# A helical minibinder against a non-heme iron oxygenase ferredoxin subunit

The starting design was a 67-residue, three-helix binder to an alphaproteobacterial non-heme iron oxygenase ferredoxin subunit.

Target: MALTGNWVRVAAIDEIAAGSALGVTVGDLNLAIYHLDDGRVFCTDNICTHAFALLTDGWMEGTTIECPLHAGQFDVCTGKGLGAPIEEDLKSFPVRVEGGEIMVEIAN

Starting binder: GRRERAQERLEEEGGFGREDYEEFLRRTKRRLRRKYGDRYSDREYERLAERRFEEIKRRVAERLLRQ

Modelled complex:
Amino acid sequence: MALTGNWVRVAAIDEIAAGSALGVTVGDLNLAIYHLDDGRVFCTDNICTHAFALLTDGWMEGTTIECPLHAGQFDVCTGKGLGAPIEEDLKSFPVRVEGGEIMVEIAN
Amino acid sequence: GRRERAQERLEEEGGFGREDYEEFLRRTKRRLRRKYGDRYSDREYERLAERRFEEIKRRVAERLLRQ
């Protein structure tokens, strides 16, 4: 029993090329799933905290995701905003990859 | 109160003007050119950036309508 919380399967890892991100909807949540070049996988809210744009419509480089409209930047590993115009961090979610499936823990 | 603060927030968030659009085009063209190099002309990169903006605008509008 590797999983004990509210873990939700959101995607297969091979659906997301390395260096790319995928937007998924789980209930009312809009999540961004990042598959880094080094193989690590992270998850944050997909809605930029500065505007209503989706982060997965923007640009990822290394561990930085840039919002498409106002170029706000976040660290995908932590959700932390990386300067102006960002004033609020993204919520990040625990991720596990098991059997090629990406699982995200959704807390109440 | 809360209604007044919400209106101020919406007005601030709705302030995507001409200068913001021009900056979006410049950034997007730069990113696409860095990715694809000399594959496209400047006019083609501009058209690609304009198309991307329309797609983003559509998705934002759809999300706002569903709230």

Binder helix 2 lay along the target's Trp59, Glu66 and Pro68–Ala71 loop, while helix 3 reached from target Trp59 and Asp57 to Phe52. All structures and changes in binding were computed, not measured. Edited residues below are always the binder's, and the residues they touch are the target's.

## Around target Phe52 and Pro68

Trial 1 changed Gly14 to Lys and Arg63 to Leu. Gly14 had no lasting contact, and Arg63 rested against Ile47. The pair ranked better and became the working design. Both new side chains met target Phe52, and Leu63 also reached Leu54, suggesting a benefit from covering this hydrophobic patch.

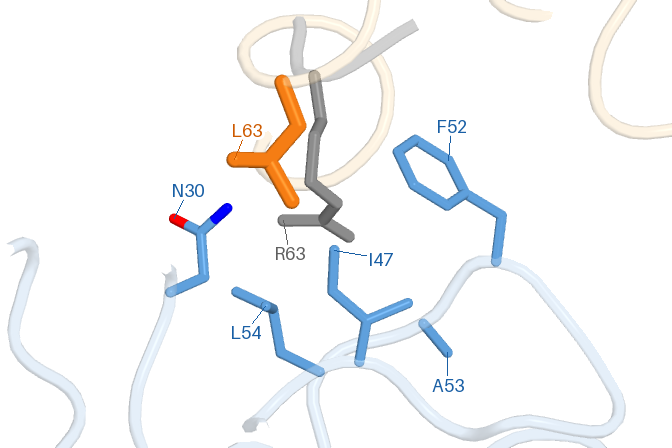
Arg63 to Leu near target Ile47, Phe52 and Leu54, with the old side chain gray, the new one orange and target residues blue. Each close-up shows one of several predicted models, with close polar atoms joined by dashes; only those that persist from model to model count as bonds in the text.

Trial 2 made Arg34 to Leu, Ile56 to Gln, Leu64 to His and Gln67 to Glu. Arg34 had a salt bridge to Glu61, Ile56 touched Asp57 and Pro68, Leu64 touched Phe52, and Gln67 had no steady partner. The variant ranked far worse and could not be placed reliably. Losing a charge pair while making hydrophobic contacts polar may have been responsible.

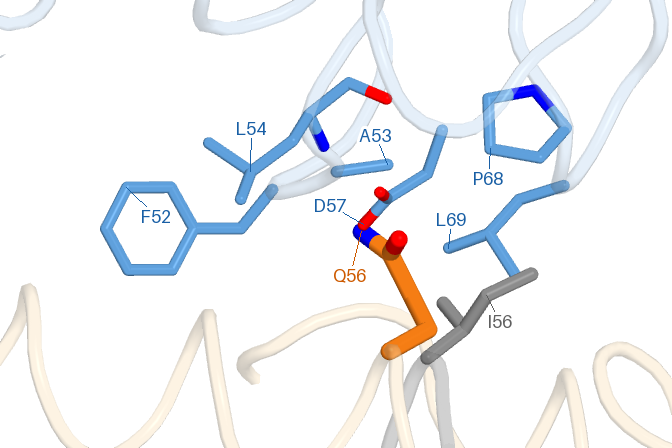
Ile56 to Gln beside target Asp57, Pro68 and Leu69.

Trial 3 combined Leu10 to Tyr, Arg27 to Trp, Ile56 to Met and Leu64 to Ala. Leu10 had no regular contact, while Arg27 touched Ala71 and hydrogen-bonded to the backbone of Pro68 and Leu69. Ile56 and Leu64 sat as before. These edits were expected to reduce affinity. The binding mode was uncertain, leaving the cause open.

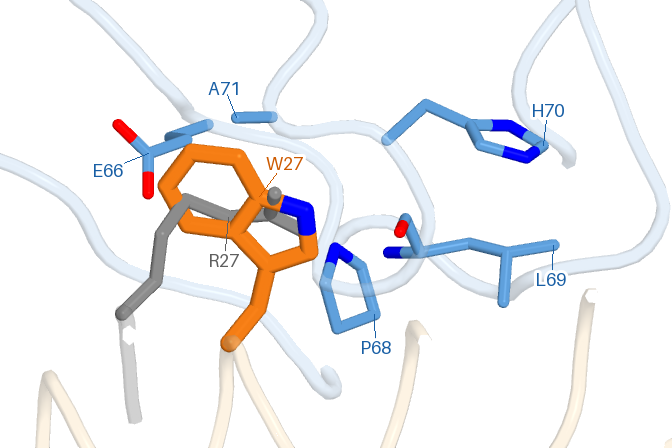
Arg27 to Trp beside target Pro68, Leu69 and Ala71.

Trial 4 changed Phe53 to Lys, Ile56 to Lys and the unengaged Gln67 to Glu. Phe53 had leaned on Leu69, and Ile56 on Asp57 and Pro68. The design ranked far lower, without a dependable pose. Charged groups were probably costly to bury against this nonpolar stretch of loop.

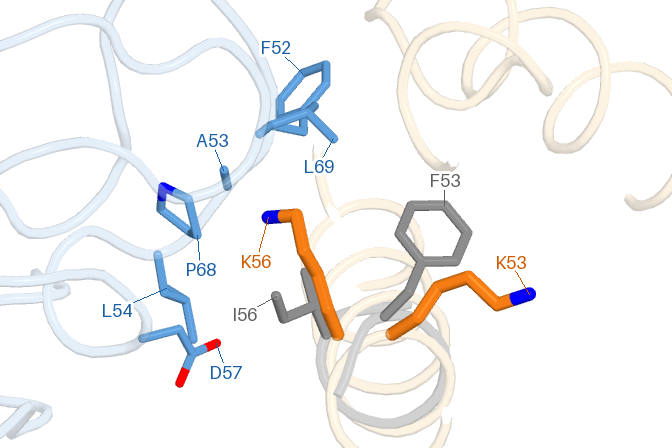
Ile56 to Lys and Phe53 to Lys near target Asp57, Pro68 and Leu69.

## Target Leu69 and Asp57

Trial 5 made Phe16 to Tyr, Ile56 to Val and Arg59 to Lys. Phe16 had touched Leu69 and His70, Ile56 touched Asp57 and Pro68, and Arg59 lay against Leu54 while pairing with Asp57. The ranking was essentially unchanged, so the working design stayed. Tyr16 added a hydrogen bond to the Leu69 backbone, Val56 touched Pro68 and Leu69, and Lys59 kept the salt bridge. These conservative edits may have been tolerated individually or offset one another.

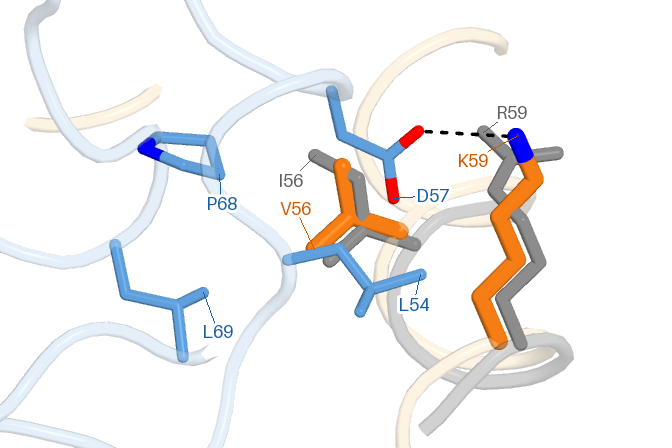
Ile56 to Val and Arg59 to Lys among target Leu54, Asp57, Pro68 and Leu69.

Trial 6 again made Phe16 to Tyr and Arg59 to Lys, adding Glu12 to Arg and Phe53 to Trp. Glu12 had no steady partner, and Phe53 touched Leu69. This set was expected to enhance affinity greatly and became the working design. Tyr16 now hydrogen-bonded to the backbone of target Phe52, Trp53 stayed on Leu69, Lys59 held Asp57, and Arg12 remained unengaged. The shared edits had brought no net gain in trial 5, so Trp53, Arg12 or retaining Ile56 probably mattered.

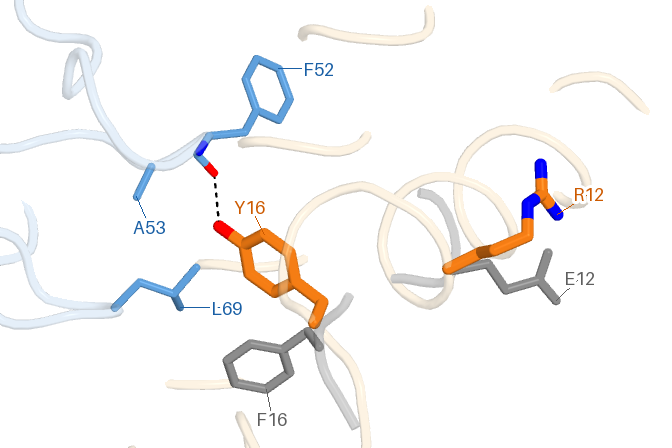
Phe16 to Tyr and Glu12 to Arg with target Phe52, Ala53 and Leu69, the old binder laid onto the new pose.

## From target Trp59 to Phe52

Trial 7 changed Arg31 to Ile and Arg52 to Leu. Both arginines had rested on target Trp59, and Arg31 also formed a salt bridge with Glu66. The result ranked worse. Both replacements still touched Trp59, but the bridge vanished, as did binder Asp20's hydrogen bond to His70. Hydrophobic contact alone apparently did not replace the polar interactions.

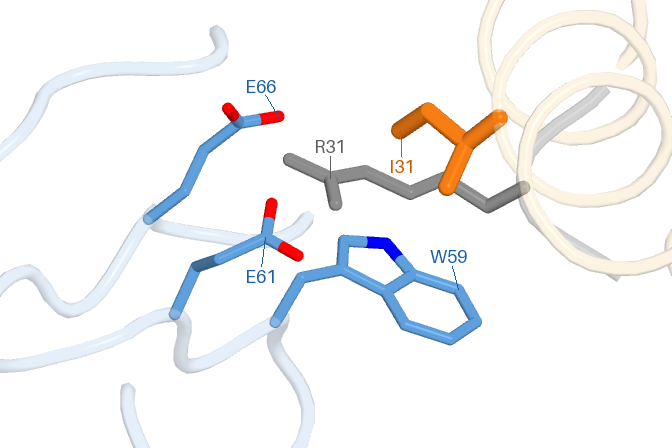
Arg31 to Ile near target Trp59, Glu61 and Glu66.

Trial 8 made Arg3 to Tyr, Tyr16 to Phe and Leu64 to Met. Arg3 had no lasting contact, Tyr16 touched Leu69 and bonded to the Phe52 backbone, and Leu64 touched Phe52. The variant ranked lower. Phe16 and Met64 kept the nonpolar contacts, but the hydroxyl's bond was gone, and binder Leu10 and Lys14 left target Phe52. A looser hold on that patch was a plausible cause.

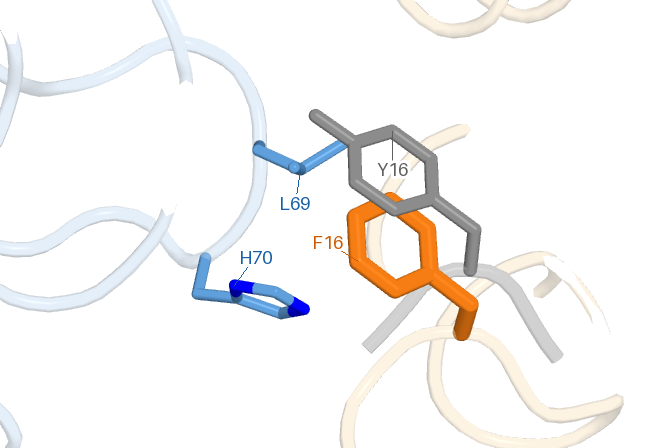
Tyr16 to Phe near target Leu69 and His70, the old binder laid onto the new pose.

Trial 9 combined Arg31 to Ile, Ile56 to Lys, Leu63 to Phe and Leu64 to Phe. These positions had engaged Trp59 and Glu66, Asp57 and Pro68, Phe52 and Leu54, and Phe52, respectively. A large loss of affinity was predicted, and no trustworthy arrangement emerged. Buried charge, crowding or the missing salt bridge could each have contributed.

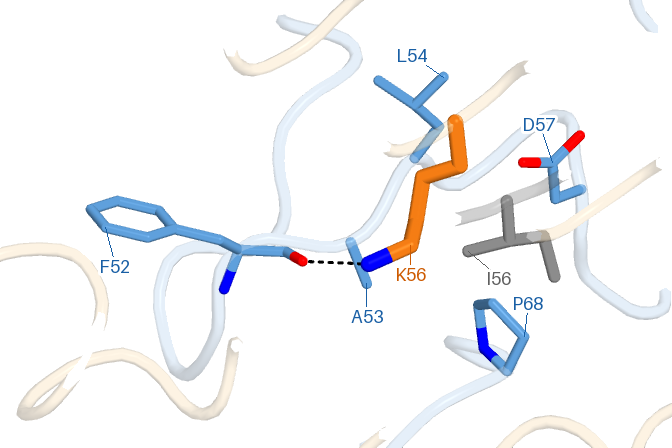
Ile56 to Lys near target Asp57 and Pro68.

Trial 10 changed Arg31 to Met, at Trp59 and Glu66, and Ile56 to Arg, at Asp57 and Pro68. It ranked far worse, with an unresolved binding mode. Although target Asp57 offered an opposite charge, position 56 seemed to favor a compact nonpolar side chain. Met31's inability to form a salt bridge may also have counted.

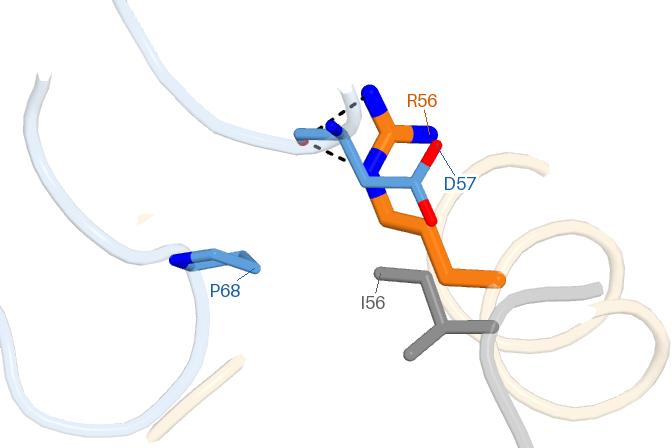
Ile56 to Arg beside target Asp57 and Pro68.

Trial 11 paired Arg31 to Tyr with Leu63 to Thr. The arginine had engaged Trp59 and Glu66, and the leucine Phe52 and Leu54. The ranking fell steeply, and the placement was unreliable. Short threonine may have covered Phe52 poorly, though its effect could not be separated from tyrosine's.

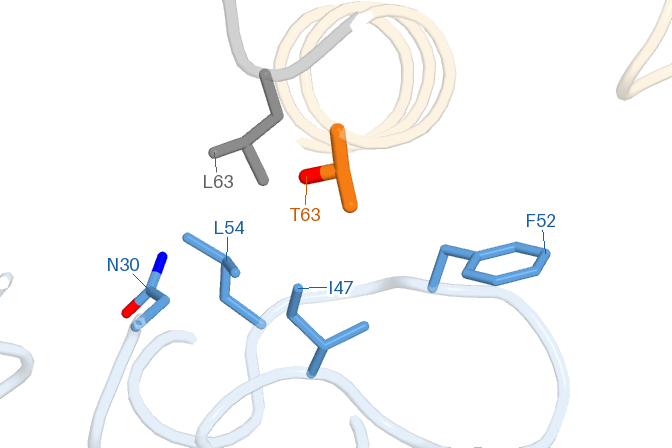
Leu63 to Thr near target Phe52 and Leu54.

Trial 12 made Lys14 to Tyr, Phe24 to Ile, Arg31 to Val and Val60 to Phe. Lys14 and Val60 had touched Phe52, Phe24 touched Pro68, and Arg31 engaged Trp59 and Glu66. Together the edits were expected to reduce affinity sharply. No credible pose resulted, perhaps because new rings crowded target Phe52 while helix 2 lost contact surface.

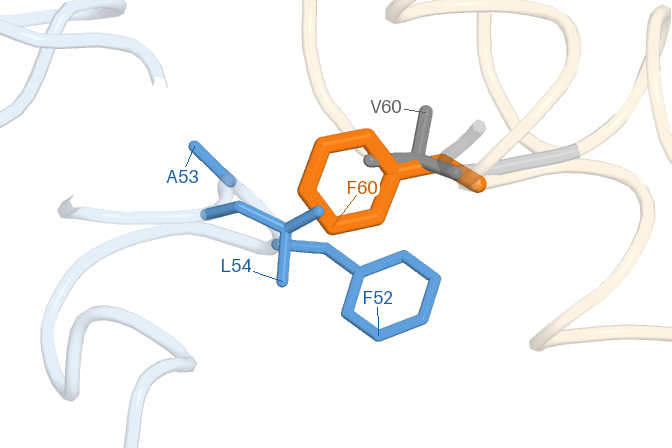
Val60 to Phe beside target Phe52, Ala53 and Leu54.

Trial 13 changed Tyr16 to Phe and Ile56 to Phe. Tyr16 had touched Leu69 and bonded to the Phe52 backbone, while Ile56 met Asp57 and Pro68. This design ranked far lower and had no clear placement. Since Phe16 had accompanied a milder loss in trial 8, a ring at 56 was probably too bulky.

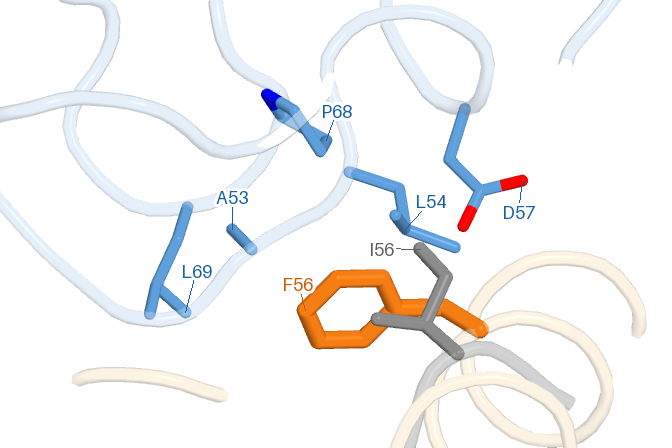
Ile56 to Phe near target Asp57, Pro68 and Leu69.

## The target's Trp59 face and the Asn30 edge

Trial 14 made Arg31 to Tyr, at Trp59 and Glu66, and Leu64 to Gln, at Phe52. It ranked far worse. Tyr31 touched Trp59 without bonding to Glu66, and Gln64 stayed on Phe52. Binder Leu10 left Phe52 and Leu32 left Trp59, suggesting a poorer fit at both patches.

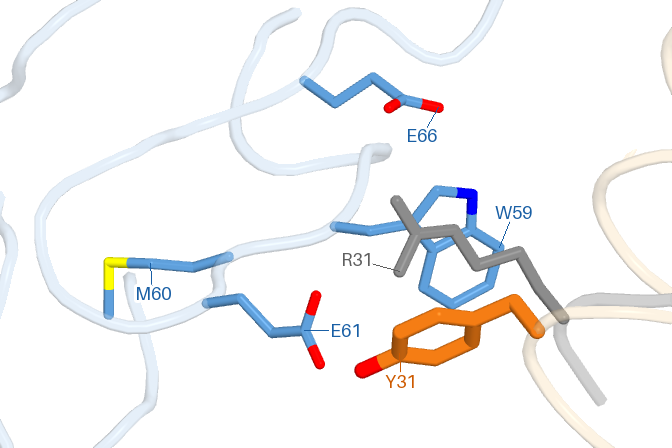
Arg31 to Tyr near target Trp59, Glu61 and Glu66.

Trial 15 combined Phe24 to Leu, Thr28 to Val and Leu63 to Arg. Phe24 had rested on Pro68, Thr28 only grazed Trp59, and Leu63 met Phe52 and Leu54. Predicted affinity dropped greatly, and the pose was uncertain. The edits removed a ring from target Pro68 and undid part of trial 1, either of which might have hurt.

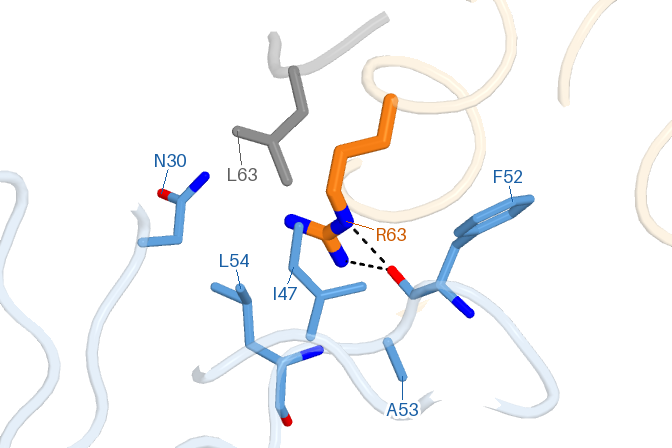
Leu63 to Arg near target Ile47, Phe52 and Leu54.

Trial 16 made Arg27 to Ile, Arg31 to His and Leu63 to Glu. Arg27 had touched Ala71 and bonded to the Leu69 backbone, Arg31 engaged Trp59 and Glu66, and Leu63 covered Phe52 and Leu54. The variant ranked higher and became the working design. Ile27 settled against His70 and Ala71. His31 kept Trp59 and hydrogen-bonded to Glu66, apparently preserving both roles of the arginine. Glu63 touched Ile47 and Phe52 and hydrogen-bonded to Asn30. Binder Arg66 also reached target Thr25 and bonded to the backbone of Gly27 and Asp28. The wider interface may have helped, but no edit was isolated.

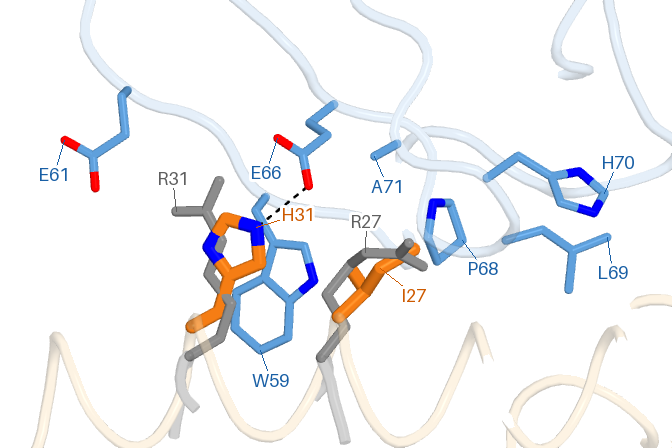
Arg27 to Ile and Arg31 to His near target Trp59, Glu66, His70 and Ala71.

## What the target wants

The trial 16 design was the best overall and ranked far better than the start, with a confidently modelled interface.

Final binder: GRRERAQERLEREKGYGREDYEEFLRITKRHLRRKYGDRYSDREYERLAERRWEEIKRKVAEELLRQ

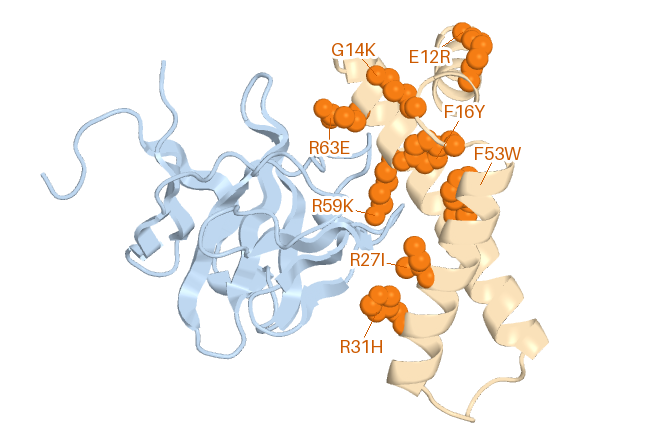
The final complex, target pale blue and binder pale orange, with side chains that differ from the start as orange spheres.

Edits always came in groups, so preferences at single positions remain inferences. The predictions favored surrounding target Phe52 with binder Leu10, Lys14, Val60 and Leu64, with Tyr16 bonding to its backbone and Glu63 reaching on to Asn30. Along the target's Pro68–Ala71 loop they favored nonpolar Phe24, Ile27 and a compact, branched residue at 56. An aromatic residue was retained at binder position 53, although Trp53 made no steady target contact in the final model.

Target Trp59 was best covered by binder Leu32, Arg52 and a residue at 31 that also bonded to Glu66, as Arg and His did. Positive charges at binder positions 59 and 30 paired with target Asp57 and Glu66.

The predictions argued against charged, polar or larger side chains at 56, against residues at 31 that lost Glu66, and against removing Tyr16's hydroxyl. Every variant that replaced Phe24 or Leu64 also ranked lower.